# Side-chain replacements in a nanobody against a polymer-forming cytoskeletal protein

The surface covered by the binder combined short stretches of β-strand with glycine-rich loops and an acidic C-terminal segment. It belonged to a polymer-forming cytoskeletal protein from Stappiaceae, of which the sequence used may be a single domain.

Target sequence: MKEFNGVSSSHYIADEDMDFHGIAEAGLTIRRGVTVNLHGILQGPVIVEPDASLTVFGLIEGEIDDRGGKIVVHGLTDKDAGENITP

Starting nanobody (VHH): QVQLVESGGGLVQPGGSLRLSCVDSRSILSSSVGNWYRQAPGKERELVAALFPSGKALYADSVKGRFTISRDNAKNTVYLQMRDLKPEDTAVYYCNLFDLREGTYPPWGQGTQVTVSS

Predicted structure:
């Protein structure tokens, strides 16, 4: 599987199956039929296209827009859909 | 070399409280996600709580309303306040700081044992 271990300051497009270990600071789109295993951190919107698969072991801070994919969460996600909560 | 030191664990009765601390000798907490994990015997290590530099906190469903993650940047410390502890919270608790500027995970510390039994 492809691995990403860096920091993306722009919206990341996953167009092939991958293990994501880095940071997406401006969200991520998983293209149709693509499988992503997230071990890193996604900030901003996450778009799951039809037949895409997302397994979360890491963190998602932001809205998840499921457009007909499969999402399994073992890590942590923001269930308040895009709210920025200041302590 | 990064050195993370977890402390504050112990033996408590069900319903009790503990406050865990994680101290990092580097001054990077203000740019890092502070994370707490736990690992029970025979189980995989799991994320329990995370605190972003923005102040946004994320929690596992199993601990929501009972655990609170916080930070004190002046002391380079991340805290996990645990309340209403249950036997299923028994685990070794680990922290780490994930520096958002560098995108790398530090080595794990030794952790701190939390045991909840009557």
């Amino acid at each position: 599987m492809k691995e990403f271990n860096g920091v993306s300051s722009s919206h990341y497009i996953a167009d092939e199956d991958m293990d994501f270990h880095g940071i997406a600071e401006a969200g991520l789109t998983i293209r149709r039929g693509v499988t992503v295993n997230l071990h890193g951190i996604l900030q901003g919107p996450v778009i799951v296209e039809p037949d895409a698969s997302l397994t979360v072991f890491g963190l998602i801070e932001g809205e998840i827009d499921d457009r007909g994919g499969k999402i399994v969460v073992h890590g942590l996600t923001d269930k308040d859909a895009g709210e920025n909560i200041t302590p | 070399q990064v050195q993370l030191v977890e402390s504050g664990g112990g033996l408590v009765q069900p319903g009790g409280s503990l406050r865990l601390s994680c101290v990092d000798s580097r001054s990077i907490l203000s740019s890092s996600v502070g994370n707490w994990y736990r690992q029970a015997p025979g189980k995989e290590r799991e994320l329990v709580a995370a605190l972003f530099p923005s102040g946004k906190a994320l929690y596992a469903d199993s601990v929501k309303g009972r655990f609170t993650i916080s930070r004190d940047n002046a002391k380079n410390t991340v805290y996990l306040q645990m309340r209403d502890l249950k036997p299923e919270d028994t685990a070794v608790y680990y922290c780490n700081l994930f520096d958002l500027r560098e995108g790398t995970y530090p080595p794990w510390g030794q952790g701190t044992q939390v045991t909840v039994s009557s």

Numbering runs sequentially along each chain and follows no antibody scheme. On the target, the strands supplied I41, Q43, L59 and E61, and the loops included V7, H21–I23, H39, G40 and G75–P87. All structures and binding effects described here were computed, and none was measured.

Each design was compared with its parent, the best sequence up to that point. The first parent was the starting nanobody, which could not be placed reliably on the target.

## Design 1: V33E and Y59W

V33E in CDR1, combined with Y59W in CDR2, was predicted to bind worse. The pair introduced a negative charge and enlarged an aromatic ring, but neither parent nor variant had a dependable pose to explain the result.

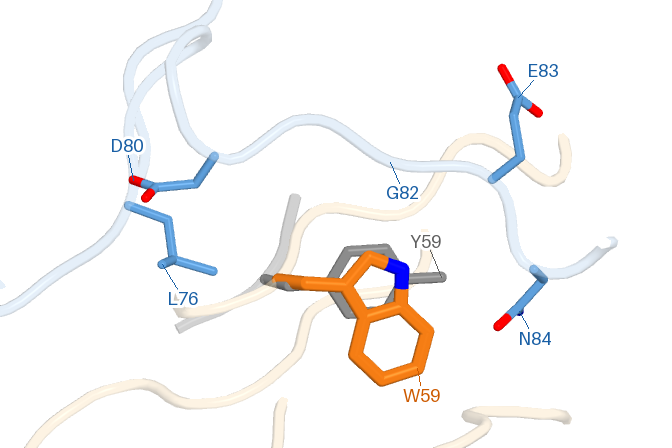
Y59W with target L76, D80 and G82–N84; in close-ups, the old side chain is gray, the new one orange and target residues blue. Each close-up shows one of several predicted models, with close polar atoms joined by dashes; some don't hold up in repeat predictions, and the text doesn't count them.

## Design 2: F52H, F98W and Y105F

F52H in CDR2, with F98W and Y105F in CDR3, came out behind in the prediction. All three positions stayed aromatic while changing in size or polarity, and the binder's placement remained uncertain.

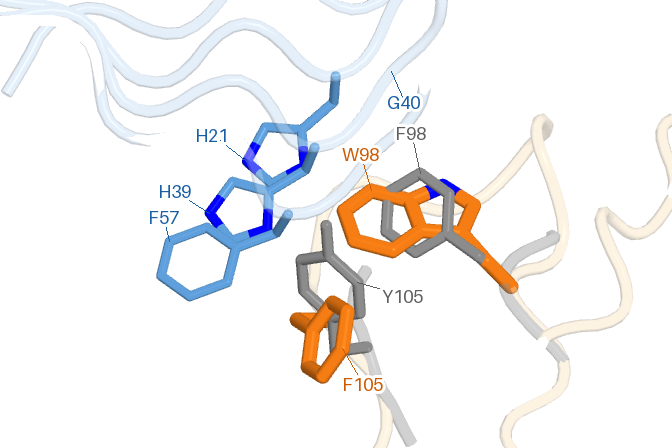
F98W and Y105F with target H21, H39, G40 and F57, the old binder superposed on the new pose.

## Design 3: R101Y

The CDR3 replacement R101Y was disfavored by the calculation. It traded a flexible cation for a neutral ring, with no trustworthy contacts to show why that mattered.

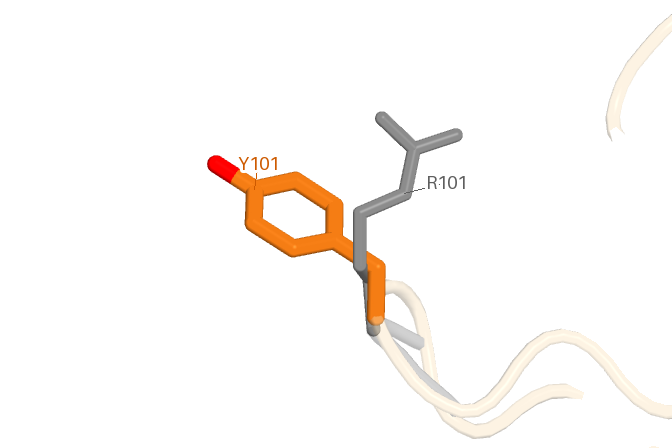
R101Y, with the old binder superposed on the new pose and no target residue near enough to draw.

## Design 4: K56E and L58Y

Together, K56E and L58Y were predicted to be deleterious. Reversing a CDR2 charge from positive to negative might suit an acidic surface poorly, but the pose was unresolved and the bulkier tyrosine could equally have been responsible.

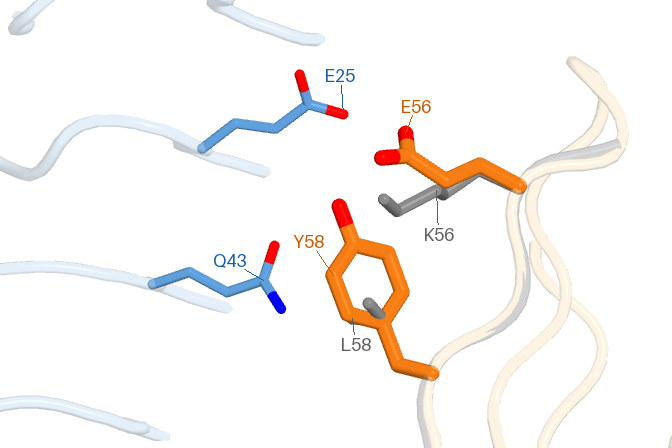
L58Y and K56E with target E25 and Q43, the old binder superposed on the new pose.

## Design 5: L58V

With L58V alone, the nanobody was less likely to bind, by the model. Valine kept this CDR2 position hydrophobic but shortened its reach. No contacts could be assigned with confidence.

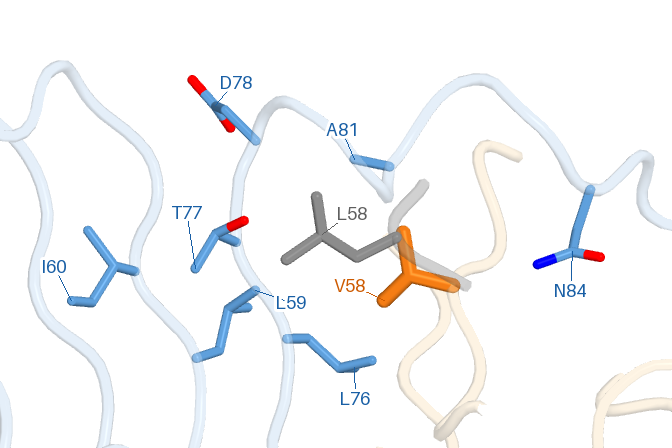
L58V with target L59, I60, L76–D78, A81 and N84.

## Design 6: F52W, G55R and K56Y

The design carrying F52W, G55R and K56Y was predicted to bind worse. It added bulk to CDR2, removed a flexible glycine and relocated a positive charge, without settling on a binding geometry.

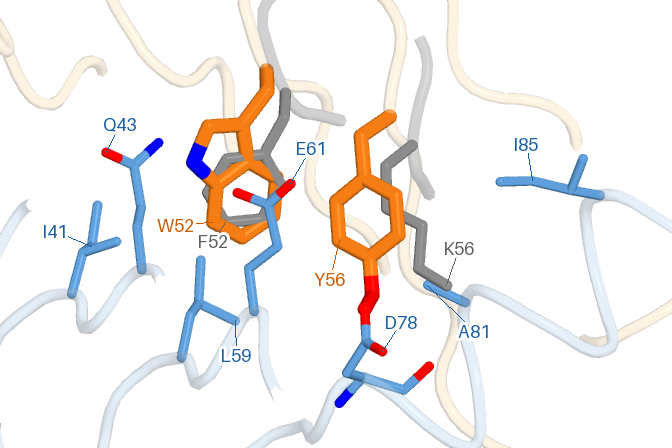
F52W and K56Y with target residues including I41, L59, E61 and D78.

## Design 7: F52K and L58S

The calculation disfavored F52K paired with L58S. Making both CDR2 side chains polar may have removed useful hydrophobic surface, although the pose was too uncertain to confirm this.

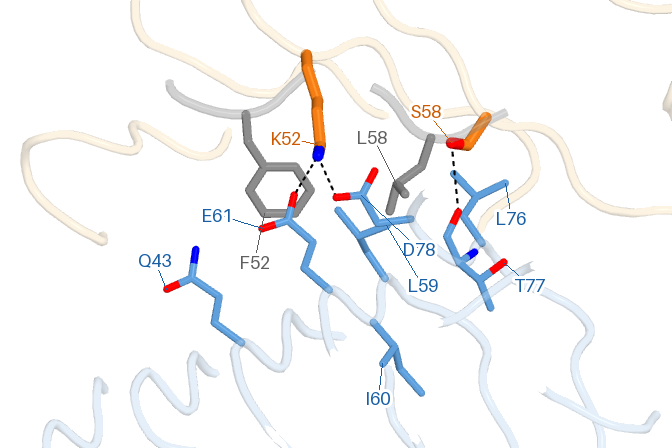
L58S and F52K with target Q43, L59–E61 and L76–D78.

## Design 8: K56S, F98L and Y105L

K56S, F98L and Y105L jointly came out behind in the prediction. CDR2 lost a positive charge and CDR3 lost its aromatic rings, but no reliable interface emerged to account for the outcome.

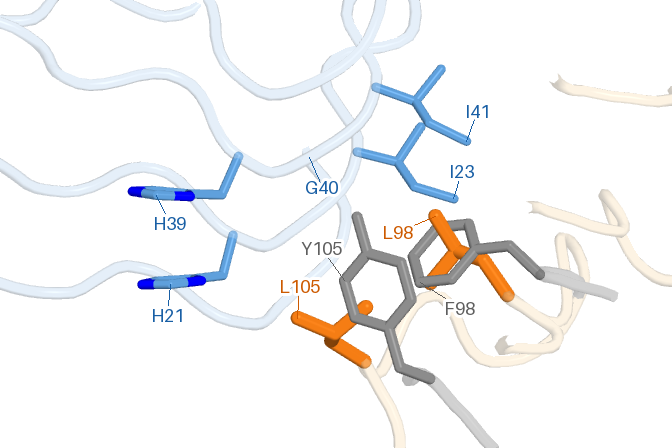
F98L and Y105L with target H21, I23 and H39–I41.

## Design 9: F52D

F52D was predicted to be deleterious. As a lone replacement, it showed that the model preferred phenylalanine to a small acid at this CDR2 position, though the contacts remained undefined. The starting nanobody was still the parent.

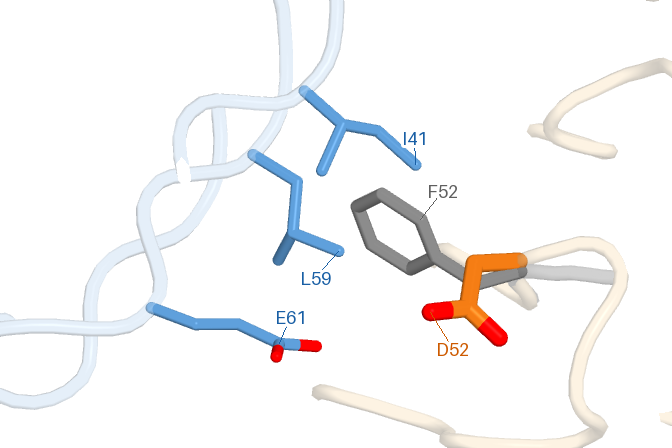
F52D with target I41, L59 and E61, the old binder superposed on the new pose.

## Design 10: Y59F and G103P

Y59F in CDR2, together with G103P in CDR3, was predicted to bind better, and both were carried forward. The nanobody now adopted a credible pose. Its F59 formed a main-chain hydrogen bond with the backbone of target D80 and lay against target G82 and N84, while its P103 rested on target V7 and I23.

Losing the tyrosine hydroxyl may have eased the ring's fit against the C-terminal segment, and proline may have stiffened CDR3. Their separate contributions were not established.

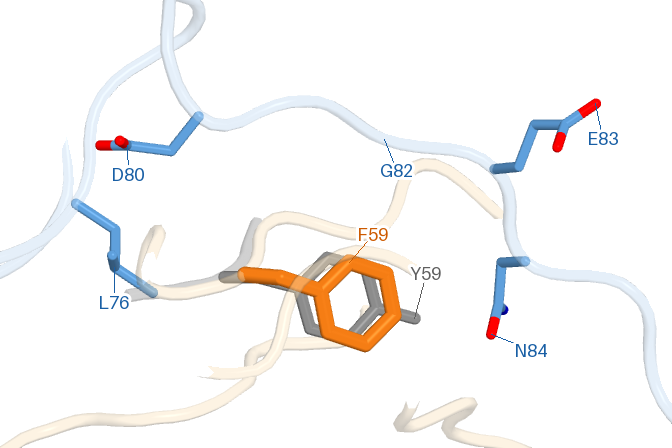
Y59F with target L76, D80 and G82–N84.

## Design 11: L58I

The CDR2 replacement L58I was strongly disfavored by the calculation. In the parent, L58 nestled among target L76, T77, D80 and A81, whereas the variant could no longer be placed reliably. Isoleucine has the same volume as leucine but branches next to the backbone, as does the valine tried earlier. This suggested that the site selected for shape as well as hydrophobicity.

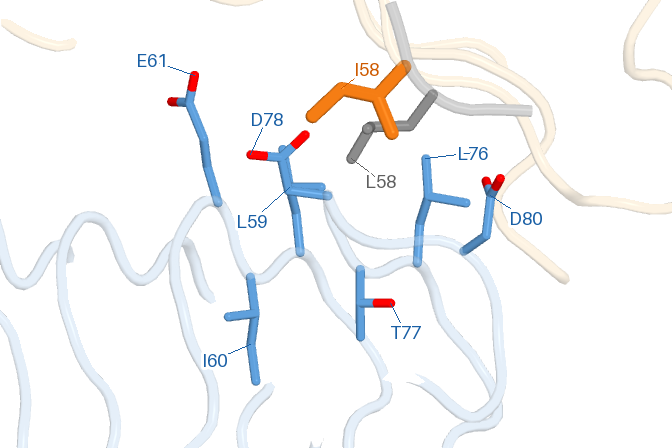
L58I with target L59–E61, L76–D78 and D80.

## Design 12: S31I, E102R and P103G

S31I in CDR1, with E102R and P103G in CDR3, came out ahead in the prediction and gave the next parent. Position 31 had no persistent target contact before or after. Unlike the glutamate it replaced, R102 grazed target G6 and V7. The restored G103 exchanged proline's packing for glancing contacts with target G6, V7 and H21–I23.

Neighboring contacts rearranged. Binder Y105 left target H21 and moved its hydrogen bond from that residue's backbone to the backbone of H39. Binder F98 gained contact with target G22, and binder L100 lost contact with target I23. A more flexible loop, or a more positive charge near an acidic target, could have helped. Proline at 103 was evidently dispensable in this background.

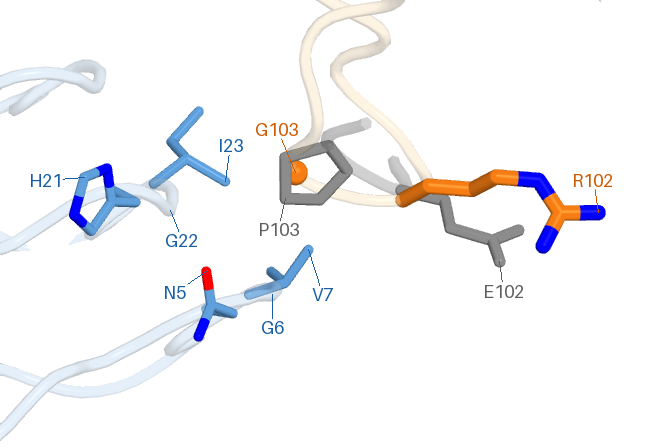
P103G and E102R with target N5–V7 and H21–I23.

## Design 13: P106A

P106A in CDR3 was predicted to be beneficial and was retained. Neither proline nor alanine touched the target consistently, but the adjacent binder Y105 now packed against target H39 in addition to hydrogen bonding with its backbone. The effect was probably indirect, perhaps because releasing proline's backbone constraint let the tyrosine settle.

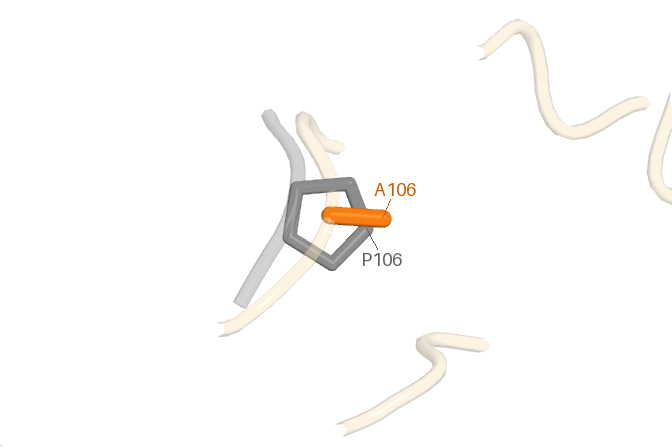
P106A, with no target residue near enough to draw.

## Design 14: F52H and F98A

With F52H and F98A, the nanobody was far less likely to bind, by the model. The parent's F52 covered target L59 and E61, and its F98 lay over target G22, I23 and I41. The variant had no well-defined pose. A more polar ring in CDR2 and a mere methyl group in CDR3 plausibly left these largely hydrophobic patches poorly covered, though either replacement could have dominated.

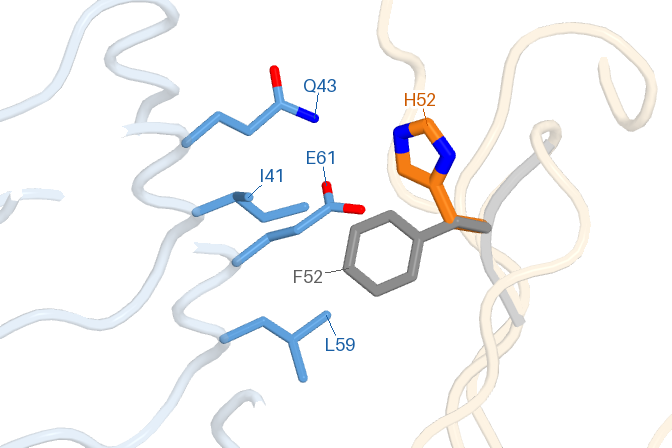
F52H with target I41, Q43, L59 and E61, the variant superposed on the parent's pose.

## Design 15: K56G, F59P and R101D

The combination of K56G, F59P and R101D was predicted to bind far worse, and confidence in the pose was lost. In the parent, K56 formed salt bridges with target E61 and D78, F59 bonded to the backbone of target D80, and R101 brushed target V7.

Each replacement carried a plausible cost. Glycine cannot form a side-chain salt bridge, proline restricts the backbone and lacks an amide hydrogen, and aspartate adds negative charge near an acidic partner.

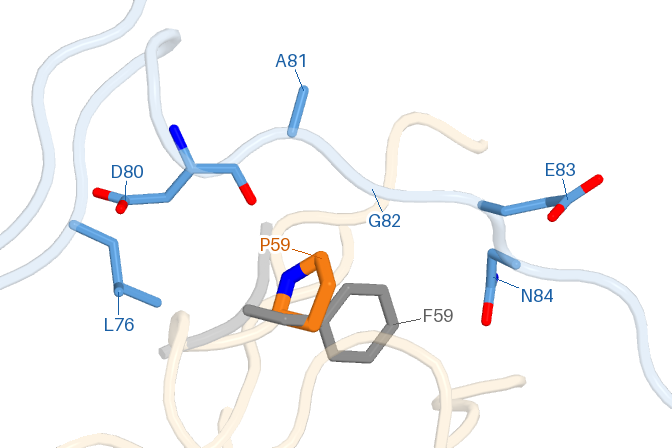
F59P with target L76 and D80–N84, the variant superposed on the parent's pose.

## Design 16: F59H, F98W and Y105R

F59H, F98W and Y105R together came out far behind in the prediction, and the pose shifted. H59 only skimmed target L76, lacking phenylalanine's contacts with target D80, G82 and N84. W98 kept target I41 but exchanged G22 and I23 for H39 and G40. R105 preserved the hydrogen bond to the target H39 backbone without tyrosine's packing.

Elsewhere, binder K56 lost its salt bridge to target E61, and binder A57 and L58 parted from target N84 and D80, respectively. New packing of binder F52 against target I41, and of binder K56 and L58 against target D78, apparently did not compensate. The shift could not be traced to any single replacement.

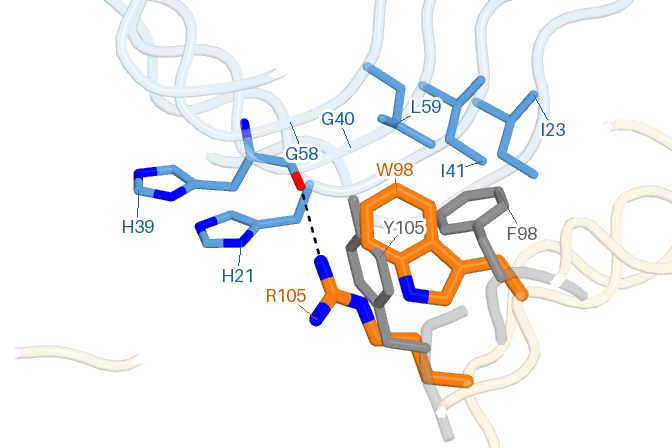
F98W and Y105R with target H21, I23, H39–I41, G58 and L59.

## The resulting nanobody: S31I, Y59F, E102R and P106A

Design 13 was the best overall. It was predicted to bind far better than the starting nanobody, with moderate confidence in its modelled interface.

Final sequence: QVQLVESGGGLVQPGGSLRLSCVDSRSILSISVGNWYRQAPGKERELVAALFPSGKALFADSVKGRFTISRDNAKNTVYLQMRDLKPEDTAVYYCNLFDLRRGTYAPWGQGTQVTVSS

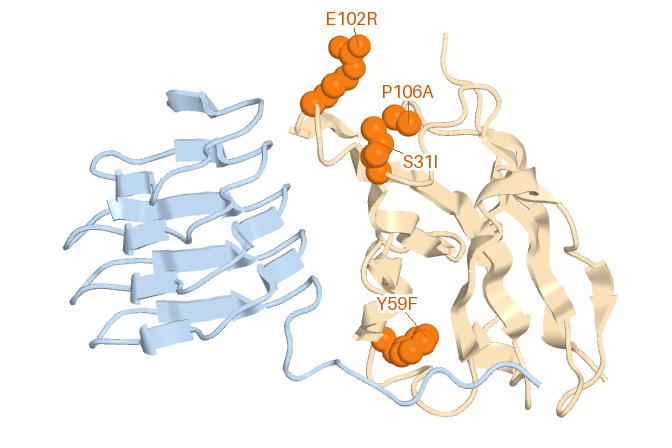
The whole final complex, with the target pale blue, the binder pale orange and side chains that differ from the start as orange spheres.

## What the predictions favored

The predictions favored an interface carried mainly by CDR2 and the aromatic residues of CDR3. In CDR2, this meant a nonpolar ring at 52 over target L59, a positive side chain at 56 reaching target E61 and D78, and leucine at 58 against target L76 and A81. Phenylalanine suited position 59, beside target G82 and N84, with its backbone bonded to target D80. In CDR3, the favored residues were phenylalanine at 98 over target I23 and I41, tyrosine at 105 against target H39, and alanine in preference to proline at 106. Binder V33, L47 and A50 added hydrophobic contacts around target I41, L59 and L76.

Single replacements argued against β-branched residues at 58, aspartate at 52 and tyrosine at 101. Less directly, combined replacements argued against removing the positive charge at 56, placing proline, histidine or tryptophan at 59, and changing the rings at 98 and 105.